The starting design is a 64-residue helical minibinder directed at uracil-DNA glycosylase from Helcococcus, an enzyme that removes uracil from DNA. Its position on the target cannot be modelled with confidence.

Target sequence: MIGNEWDIVLKDIFDSEEFNIFMNNIYMDYENFDVYPKREDIFKAFELTDYSDVKIVILGQDPYHQRGQANGLAFSVNKGVKMPPSLRNIFKEIKEDLGIVNTNTDLTNWANQGILLLNTVLTVKDSKPKSYANTYWNKFTDKVISRVSKKGNIIFLLWGNDAINKSRLICENNYILTSTHPSPLSAYRGFLGCRHFSKANNILVDLNKDIIDWSTNENNN

Starting design: MSLDELLNDNSTETHSDDEFISVSPEVMDFLEEMGITDEQEKELYKDRHKLFRAVMKWIKKKSQ

Predicted structure:
Amino acid sequence: MIGNEWDIVLKDIFDSEEFNIFMNNIYMDYENFDVYPKREDIFKAFELTDYSDVKIVILGQDPYHQRGQANGLAFSVNKGVKMPPSLRNIFKEIKEDLGIVNTNTDLTNWANQGILLLNTVLTVKDSKPKSYANTYWNKFTDKVISRVSKKGNIIFLLWGNDAINKSRLICENNYILTSTHPSPLSAYRGFLGCRHFSKANNILVDLNKDIIDWSTNENNN
Amino acid sequence: MSLDELLNDNSTETHSDDEFISVSPEVMDFLEEMGITDEQEKELYKDRHKLFRAVMKWIKKKSQ
Repeated sequence: MIGNEWDIVLKDIFDSEEFNIFMNNIYMDYENFDVYPKREDIFKAFELTDYSDVKIVILGQDPYHQRGQANGLAFSVNKGVKMPPSLRNIFKEIKEDLGIVNTNTDLTNWANQGILLLNTVLTVKDSKPKSYANTYWNKFTDKVISRVSKKGNIIFLLWGNDAINKSRLICENNYILTSTHPSPLSAYRGFLGCRHFSKANNILVDLNKDIIDWSTNENNN
Repeated sequence: MSLDELLNDNSTETHSDDEFISVSPEVMDFLEEMGITDEQEKELYKDRHKLFRAVMKWIKKKSQ
């Protein structure tokens, strides 16, 4: 299914009738509608961040619903796409917290360092936000969150009420950092000033793990 | 329609976090069209429910 350790960890789910019926319906929708991200990118977060490599989970809601935006990673858009409002505020907080200025909107570098950029719903119909909300996607991603938390010593960044409610799935031997959502109308009520990026790195140091380079920019040299 | 006209609102209606998140792109487009700087944004966010309603009025006017 994914081609890595997730195929073992999620084998019972990937072999289940419920998952396969649901995915057949999703693939039918790709044939009949404009659905995002591209079919090959639905499980991109799992492809880039293998189960054993997960250090941090960042939860998103559903993919960006305009053509060309969503790339399979929560909050991320491909280079050259206009920076979405929530990502703008994420980069604003990283600058205030760590002094790092980010312009590259593709968060692949974070995923390669062990950050699972997980939307709780993995598809969306063009211009129809939340069009797959409250479907099997939520059951699937709830199971993923629960199983990742069983590893222990995972840092969960939970931004906004929907993400915070997922804390009910997270085993007690993990780290949970909460704030308001980074969207414009919510960010000033807690997200800006939360310092989650330095806090996550401080936890990783305490765990004797490599810290995250929160930069998305490549060297120009 | 001017920013003052859009913000002129006697409503005390409140709105959910889901509503705030869903209109995020329109909020940014609104602030850009109205020429609002980052410093002025902080003042507008003090009454986020009022700002939300102004954005919704602006969206409706654009759809005419």

All structures here, and all judgments of whether a substitution strengthens, weakens or preserves binding, are computed rather than measured. Each variant is made from, and compared with, the best design so far, called the working design.

## Design 1: F20V

F20V signals a possible loss of affinity in the prediction and is set aside. It trades an aromatic ring in the binder's second helix for a small branched side chain. Neither version has a reliable placement, so contacts cannot explain the result.

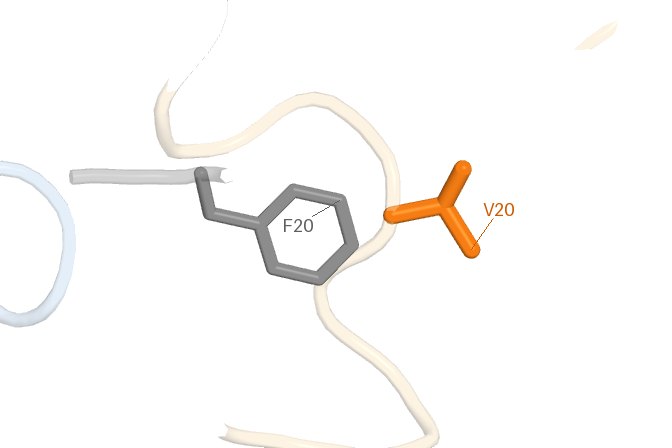
F20V, with the old binder laid onto the new pose, the old side chain gray and the new one orange; target residues, blue in other close-ups, are too distant to be drawn. These views use one predicted model apiece and draw its polar contacts as dashes; some don't hold up in repeat predictions, and the text doesn't count them.

## Design 2: K42N

With K42N on the binder, predicted binding goes down. A long, positive side chain in the third helix becomes a short, neutral amide, but the complex is too uncertain to show which property matters. Lys42 stays.

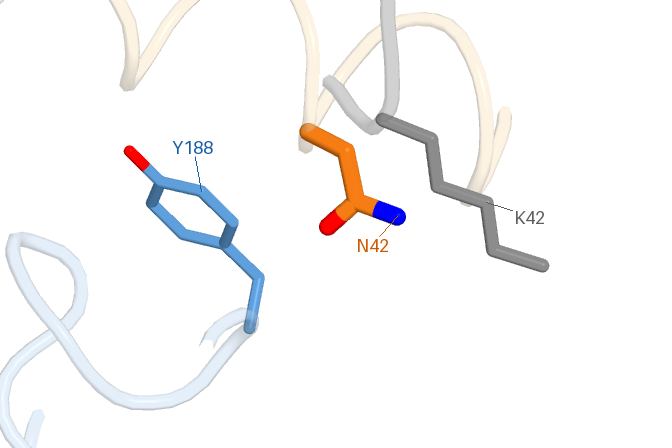
K42N, shown with target Tyr188.

## Design 3: S24M and E32V

The S24M and E32V double mutant is expected to bind less avidly than the working design. Both substitutions make the second helix more hydrophobic. The binder still has no clear placement and neither change can be blamed alone, so both are dropped.

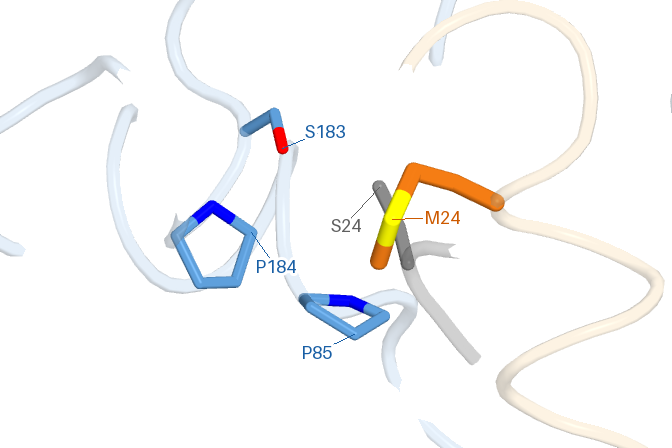
S24M, shown with target Pro85, Ser183 and Pro184.

## Design 4: D17E

D17E seems to help predicted binding greatly, and this variant becomes the working design. The binder now takes a well-defined position. Its Glu17, in the second helix, rests against target Gly160 and Asn161 and forms a hydrogen bond to the backbone of Asn161.

Aspartate and glutamate carry the same charge, so the likely difference is reach. One more methylene may let the carboxylate meet a backbone group, which cannot move toward a partner as freely as a side chain can.

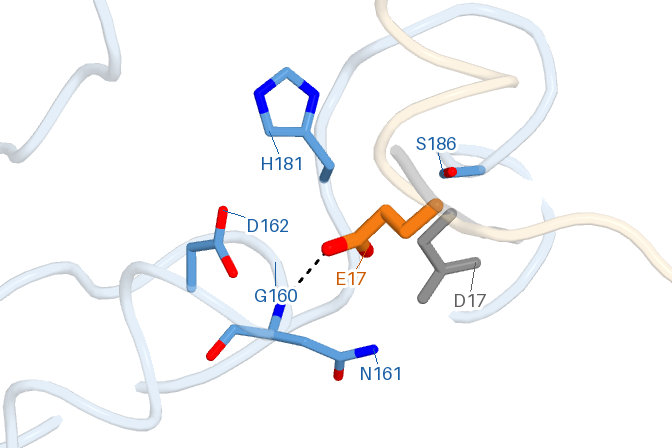
D17E, shown with target Gly160, Asn161, Asp162, His181 and Ser186.

## Design 5: Y45M

Y45M is predicted to disfavor complex formation strongly and is not kept. Binder Tyr45, in the third helix, lies against target Pro184, Leu185 and Tyr188. With methionine the placement becomes uncertain, suggesting that this version of the binder depends on the broad, rigid ring to cover that largely nonpolar loop.

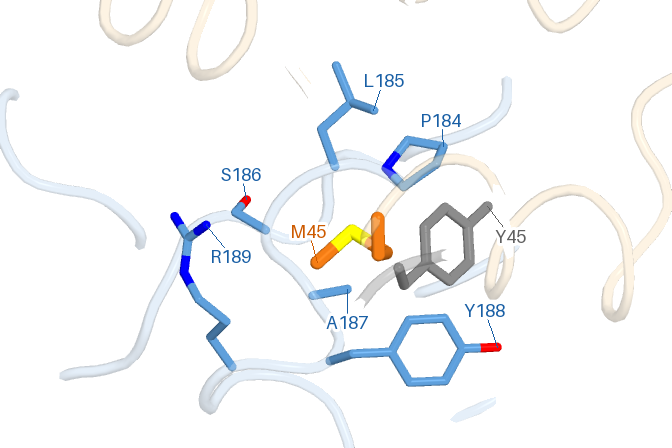
Y45M, shown with target residues Pro184 through Arg189.

## Design 6: L51A

For L51A, the computed verdict is far worse. Binder Leu51, in the fourth helix, touches target Leu185, whereas the alanine variant has no settled position. Alanine is probably too short to maintain this hydrophobic contact, and leucine is retained.

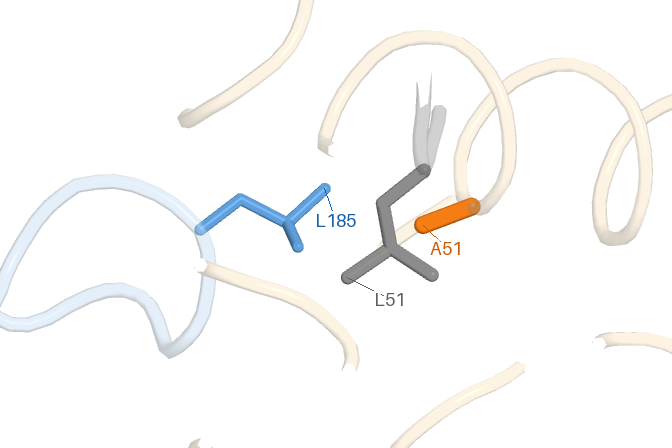
L51A, shown with target Leu185.

## Design 7: L31V

L31V points to a large loss of predicted affinity and is discarded. Binder Leu31, in the second helix, has no consistent contact with the target, yet valine leaves the complex ill defined. The contacts do not explain this. Valine's weaker preference for helices, or altered packing within the binder, might contribute.

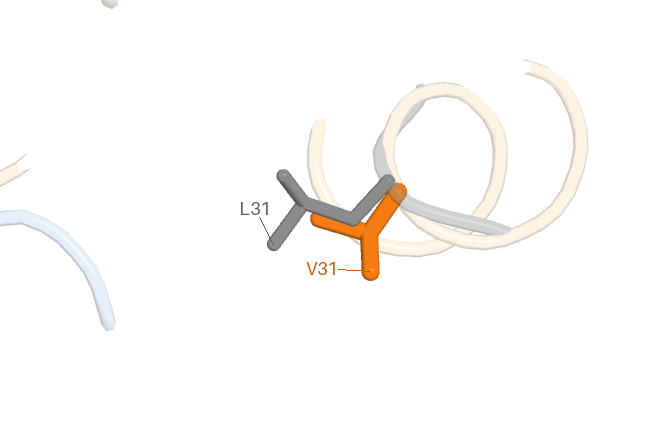
L31V, with the variant laid onto the earlier design's pose and no target residue near enough to draw.

## Design 8: K42V

Placing K42V on the binder sends modelled binding sharply down. Binder Lys42 lies against target Tyr188, and with valine no dependable arrangement emerges. The methylene chain of lysine can serve as a nonpolar surface for an aromatic ring, and both valine and the earlier asparagine may be too short to supply it. Lys42 remains.

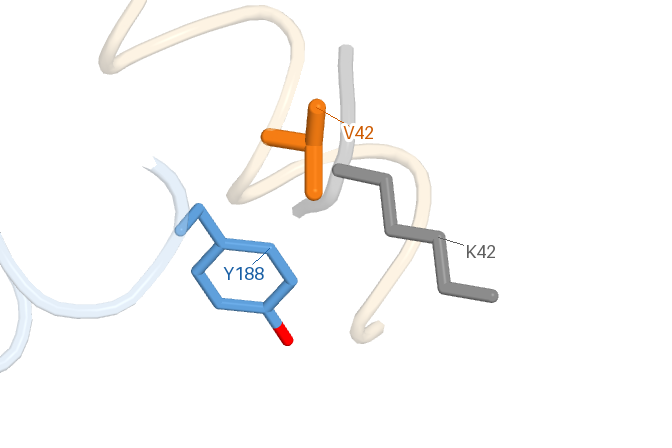
K42V laid onto the earlier design's pose, with target Tyr188.

## Design 9: S24L and Y45E

The mutant carrying S24L and Y45E is expected to bind far less avidly, and the working design stands. Binder Ser24 sits against target Pro85 and Pro184, while binder Tyr45 covers target Pro184, Leu185 and Tyr188. After the substitutions, the binder cannot be placed reliably. Leucine may crowd the prolines, or glutamate may bring a charge onto a nonpolar surface, but the effects cannot be separated.

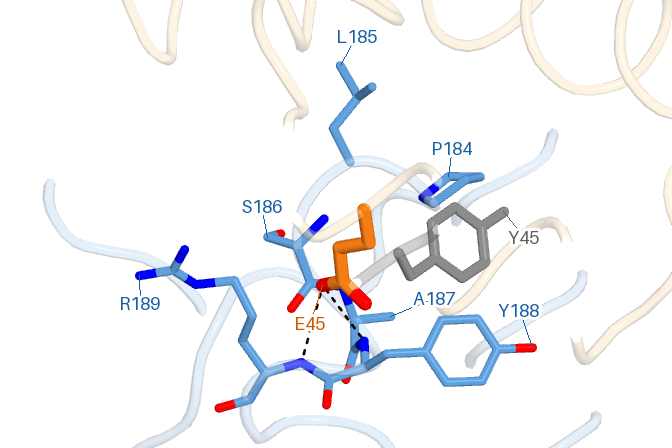
Y45E, shown with target residues Pro184 through Arg189.

## Design 10: D29F

D29F appears to hurt predicted binding badly and is dropped. Binder Asp29, in the second helix, only grazes target Lys82, yet the phenylalanine variant loses its defined position. So faint a contact does not account for the loss, although an acid may suit the surroundings of a lysine better than a bulky hydrophobic ring does.

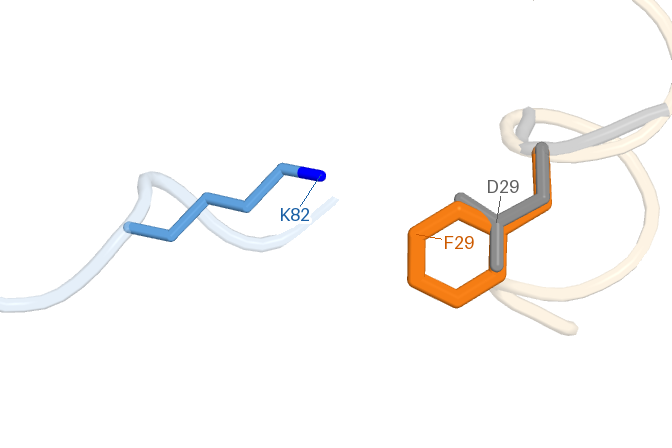
D29F laid onto the earlier design's pose, with target Lys82.

## Design 11: D18Q

D18Q is predicted to leave complex formation about unchanged. Binder Asp18, in the second helix, forms a salt bridge with target Lys130 but also lies near the negative charge of target Asp162. Neutral glutamine instead forms hydrogen bonds to target Gln61, Lys130 and Asp162. The lost attraction plausibly balances the relieved repulsion and the new bonds. The working design keeps Asp18.

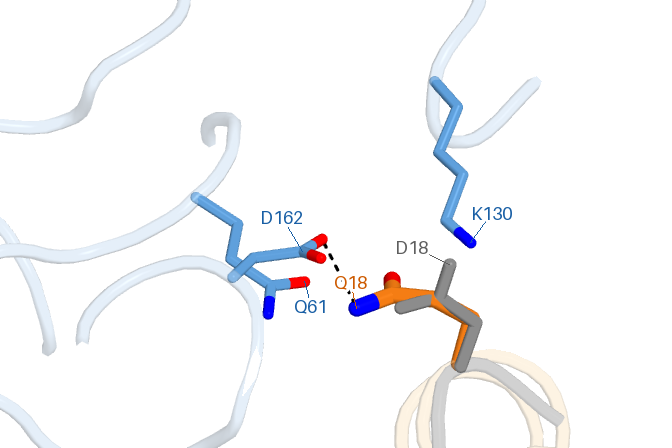
D18Q, shown with target Gln61, Lys130 and Asp162.

## Design 12: F20H

F20H is computed to be far worse and is not adopted. Binder Phe20 leans on target Leu185, and with histidine the binder's position becomes doubtful. Histidine keeps a ring but is smaller and more polar, while the earlier valine is nonpolar but small. Together they suggest that this position needs both size and hydrophobicity.

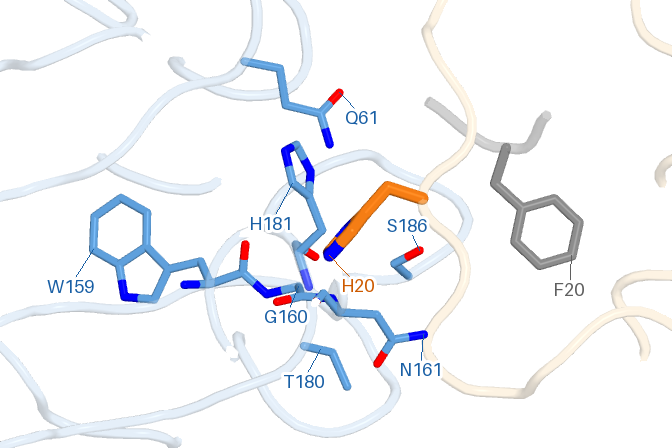
F20H laid onto the earlier design's pose, with target residues including Trp159, Gly160, Asn161 and His181.

## Design 13: R48P

R48P signals a possible gain in predicted affinity and joins the working design. Binder Arg48, in the fourth helix, touches target Leu185 and Arg189, which brings positive charges close together. Proline touches the same residues without the charge, so relief of repulsion is a likely reason for the gain. Its rigid ring may also steady the local backbone. Elsewhere, binder Glu17 gains contact with target His181.

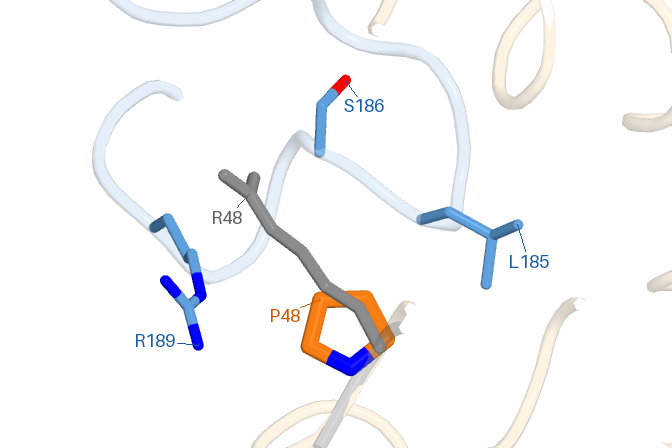
R48P, shown with target Leu185, Ser186 and Arg189.

## Design 14: P25M and Y45M

With P25M and Y45M on the binder, predicted binding goes up, and both are carried forward. In the second helix, Pro25 only brushes target Pro85, whereas Met25 sits against it. Binder Met45 retains the tyrosine's contacts with target Pro184, Leu185 and Tyr188. Binder Glu41 also gains a salt bridge to target Arg88 and a hydrogen bond to target Tyr188.

Y45M alone is strongly disfavored in design 5, before Pro48 and Met25 are present. Its effect may depend on that context, or Met25 may outweigh its cost. Neither substitution can take sole credit.

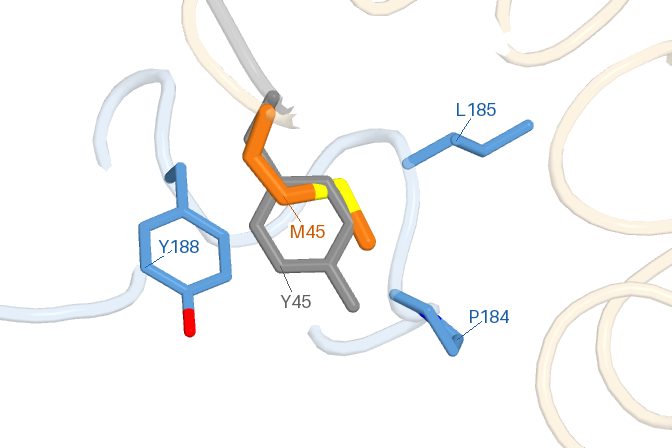
Y45M, shown with target Pro184, Leu185 and Tyr188.

## Design 15: M28I and E41R

The M28I and E41R mutant is expected to bind much less avidly and is set aside. Binder Met28, in the second helix, spans target Pro85, Arg88 and Pro184. Binder Glu41, in the third, pairs with target Arg88 and bonds to target Tyr188. The variant has no trustworthy placement. Arginine could repel target Arg88, and branched isoleucine could fit less well than flexible methionine, so either or both may be responsible.

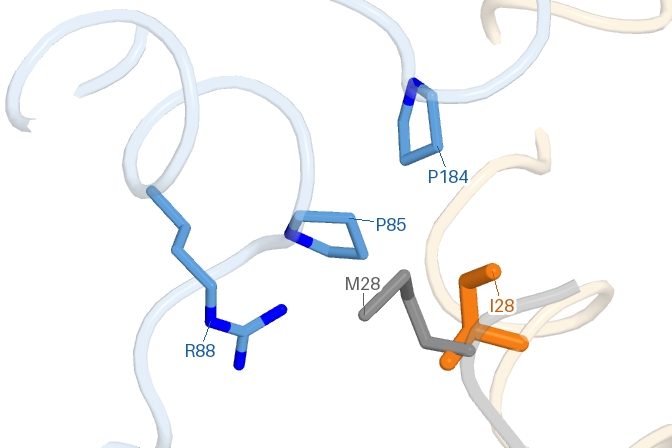
M28I, shown with target Pro85, Arg88 and Pro184.

## Design 16: S24F

S24F seems to hurt modelled binding severely, and serine stays. Binder Ser24 nestles against target Pro85 and Pro184 and now also forms a hydrogen bond to target Ser183. Phenylalanine lacks the hydroxyl and probably does not fit, and the complex becomes poorly defined. The earlier losses with methionine and leucine here agree with a size limit, though each comes with another substitution.

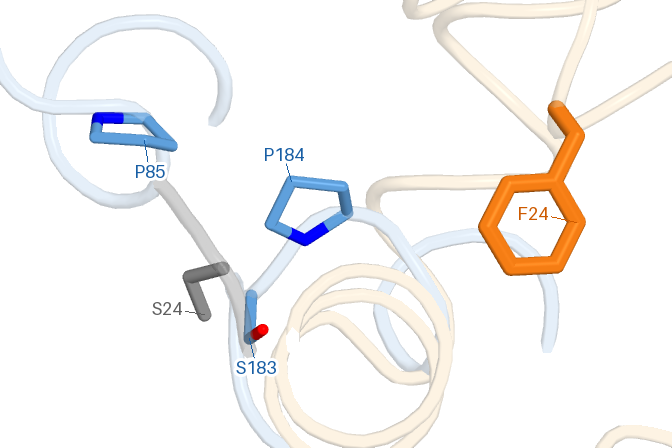
S24F laid onto the earlier design's pose, with target Pro85, Ser183 and Pro184.

## Design 17: L51W and F52S

L51W and F52S together are predicted to disfavor complex formation strongly, and neither is kept. Binder Leu51 and Phe52, in the fourth helix, both touch target Leu185. In the variant, Trp51 meets target Tyr188 instead, and Ser52 forms a hydrogen bond to target Arg189.

The wider interface shifts too. Hydrogen bonds appear from the backbone of binder Phe20 to target Ser183 and from binder His49 to target Arg189, and binder Val55 reaches target Leu185. Meanwhile binder Met28 and Met45 lose target Pro184, and binder Lys42 loses target Tyr188. The new contacts apparently do not repay the lost nonpolar packing.

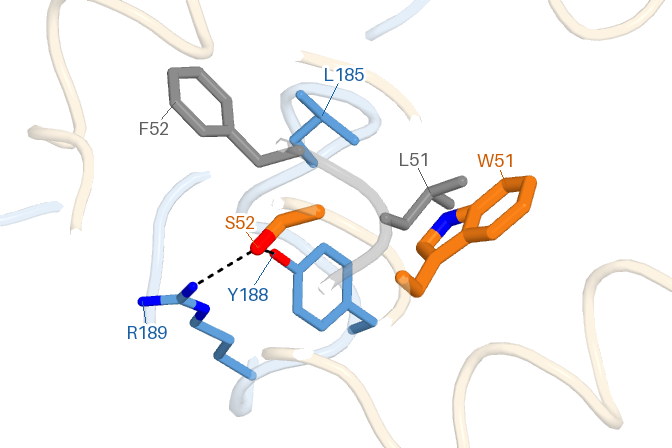
L51W and F52S, with the old binder laid onto the new pose, and target Leu185, Tyr188 and Arg189.

## What the target asks of a binder

The best of the series is design 14, which carries D17E, P25M, Y45M and R48P. It is predicted to bind far better than the starting design, and its interface is modelled with confidence.

Final design: MSLDELLNDNSTETHSEDEFISVSMEVMDFLEEMGITDEQEKELMKDPHKLFRAVMKWIKKKSQ

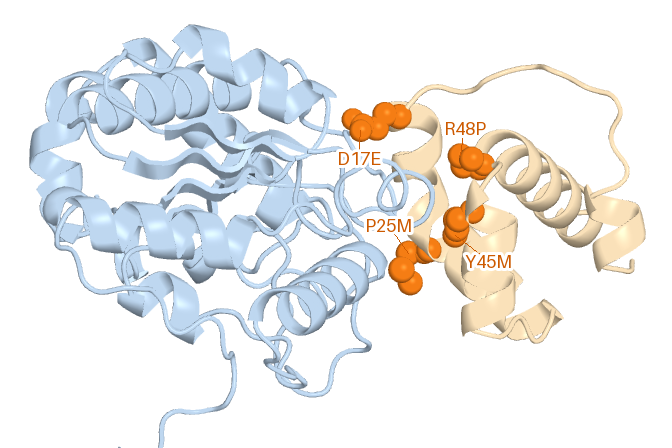
The whole final complex, with the target pale blue, the binder pale orange and side chains that differ from the start as orange spheres.

The predictions favor nonpolar cover for the target loop bearing Pro184, Leu185 and Tyr188. Binder Phe20, Val27, Met45, Pro48, Leu51 and Phe52 gather around target Leu185, while binder Met25 and Met28 extend the cover to target Pro85. On the binder, positions 20 and 51 appear to need substantial hydrophobic side chains, position 42 a long one, and position 24 a small one such as serine, which can bond to target Ser183. Position 45 takes tyrosine or, in the final context, methionine.

Among polar contacts, the predictions favor glutamate at binder position 17, long enough to reach the backbone of target Asn161 and His181. They are also consistent with an acid at position 41, facing target Arg88, and an uncharged residue at 48, beside target Arg189. Position 18 accepts aspartate or glutamine about equally.

They argue against bulk at binder position 24, positive charge next to the target's arginines, and trading the packing around target Leu185 for hydrogen bonds. They also favor keeping binder Asp29 and Leu31, a reminder that a residue with little or no target contact is not necessarily free to change.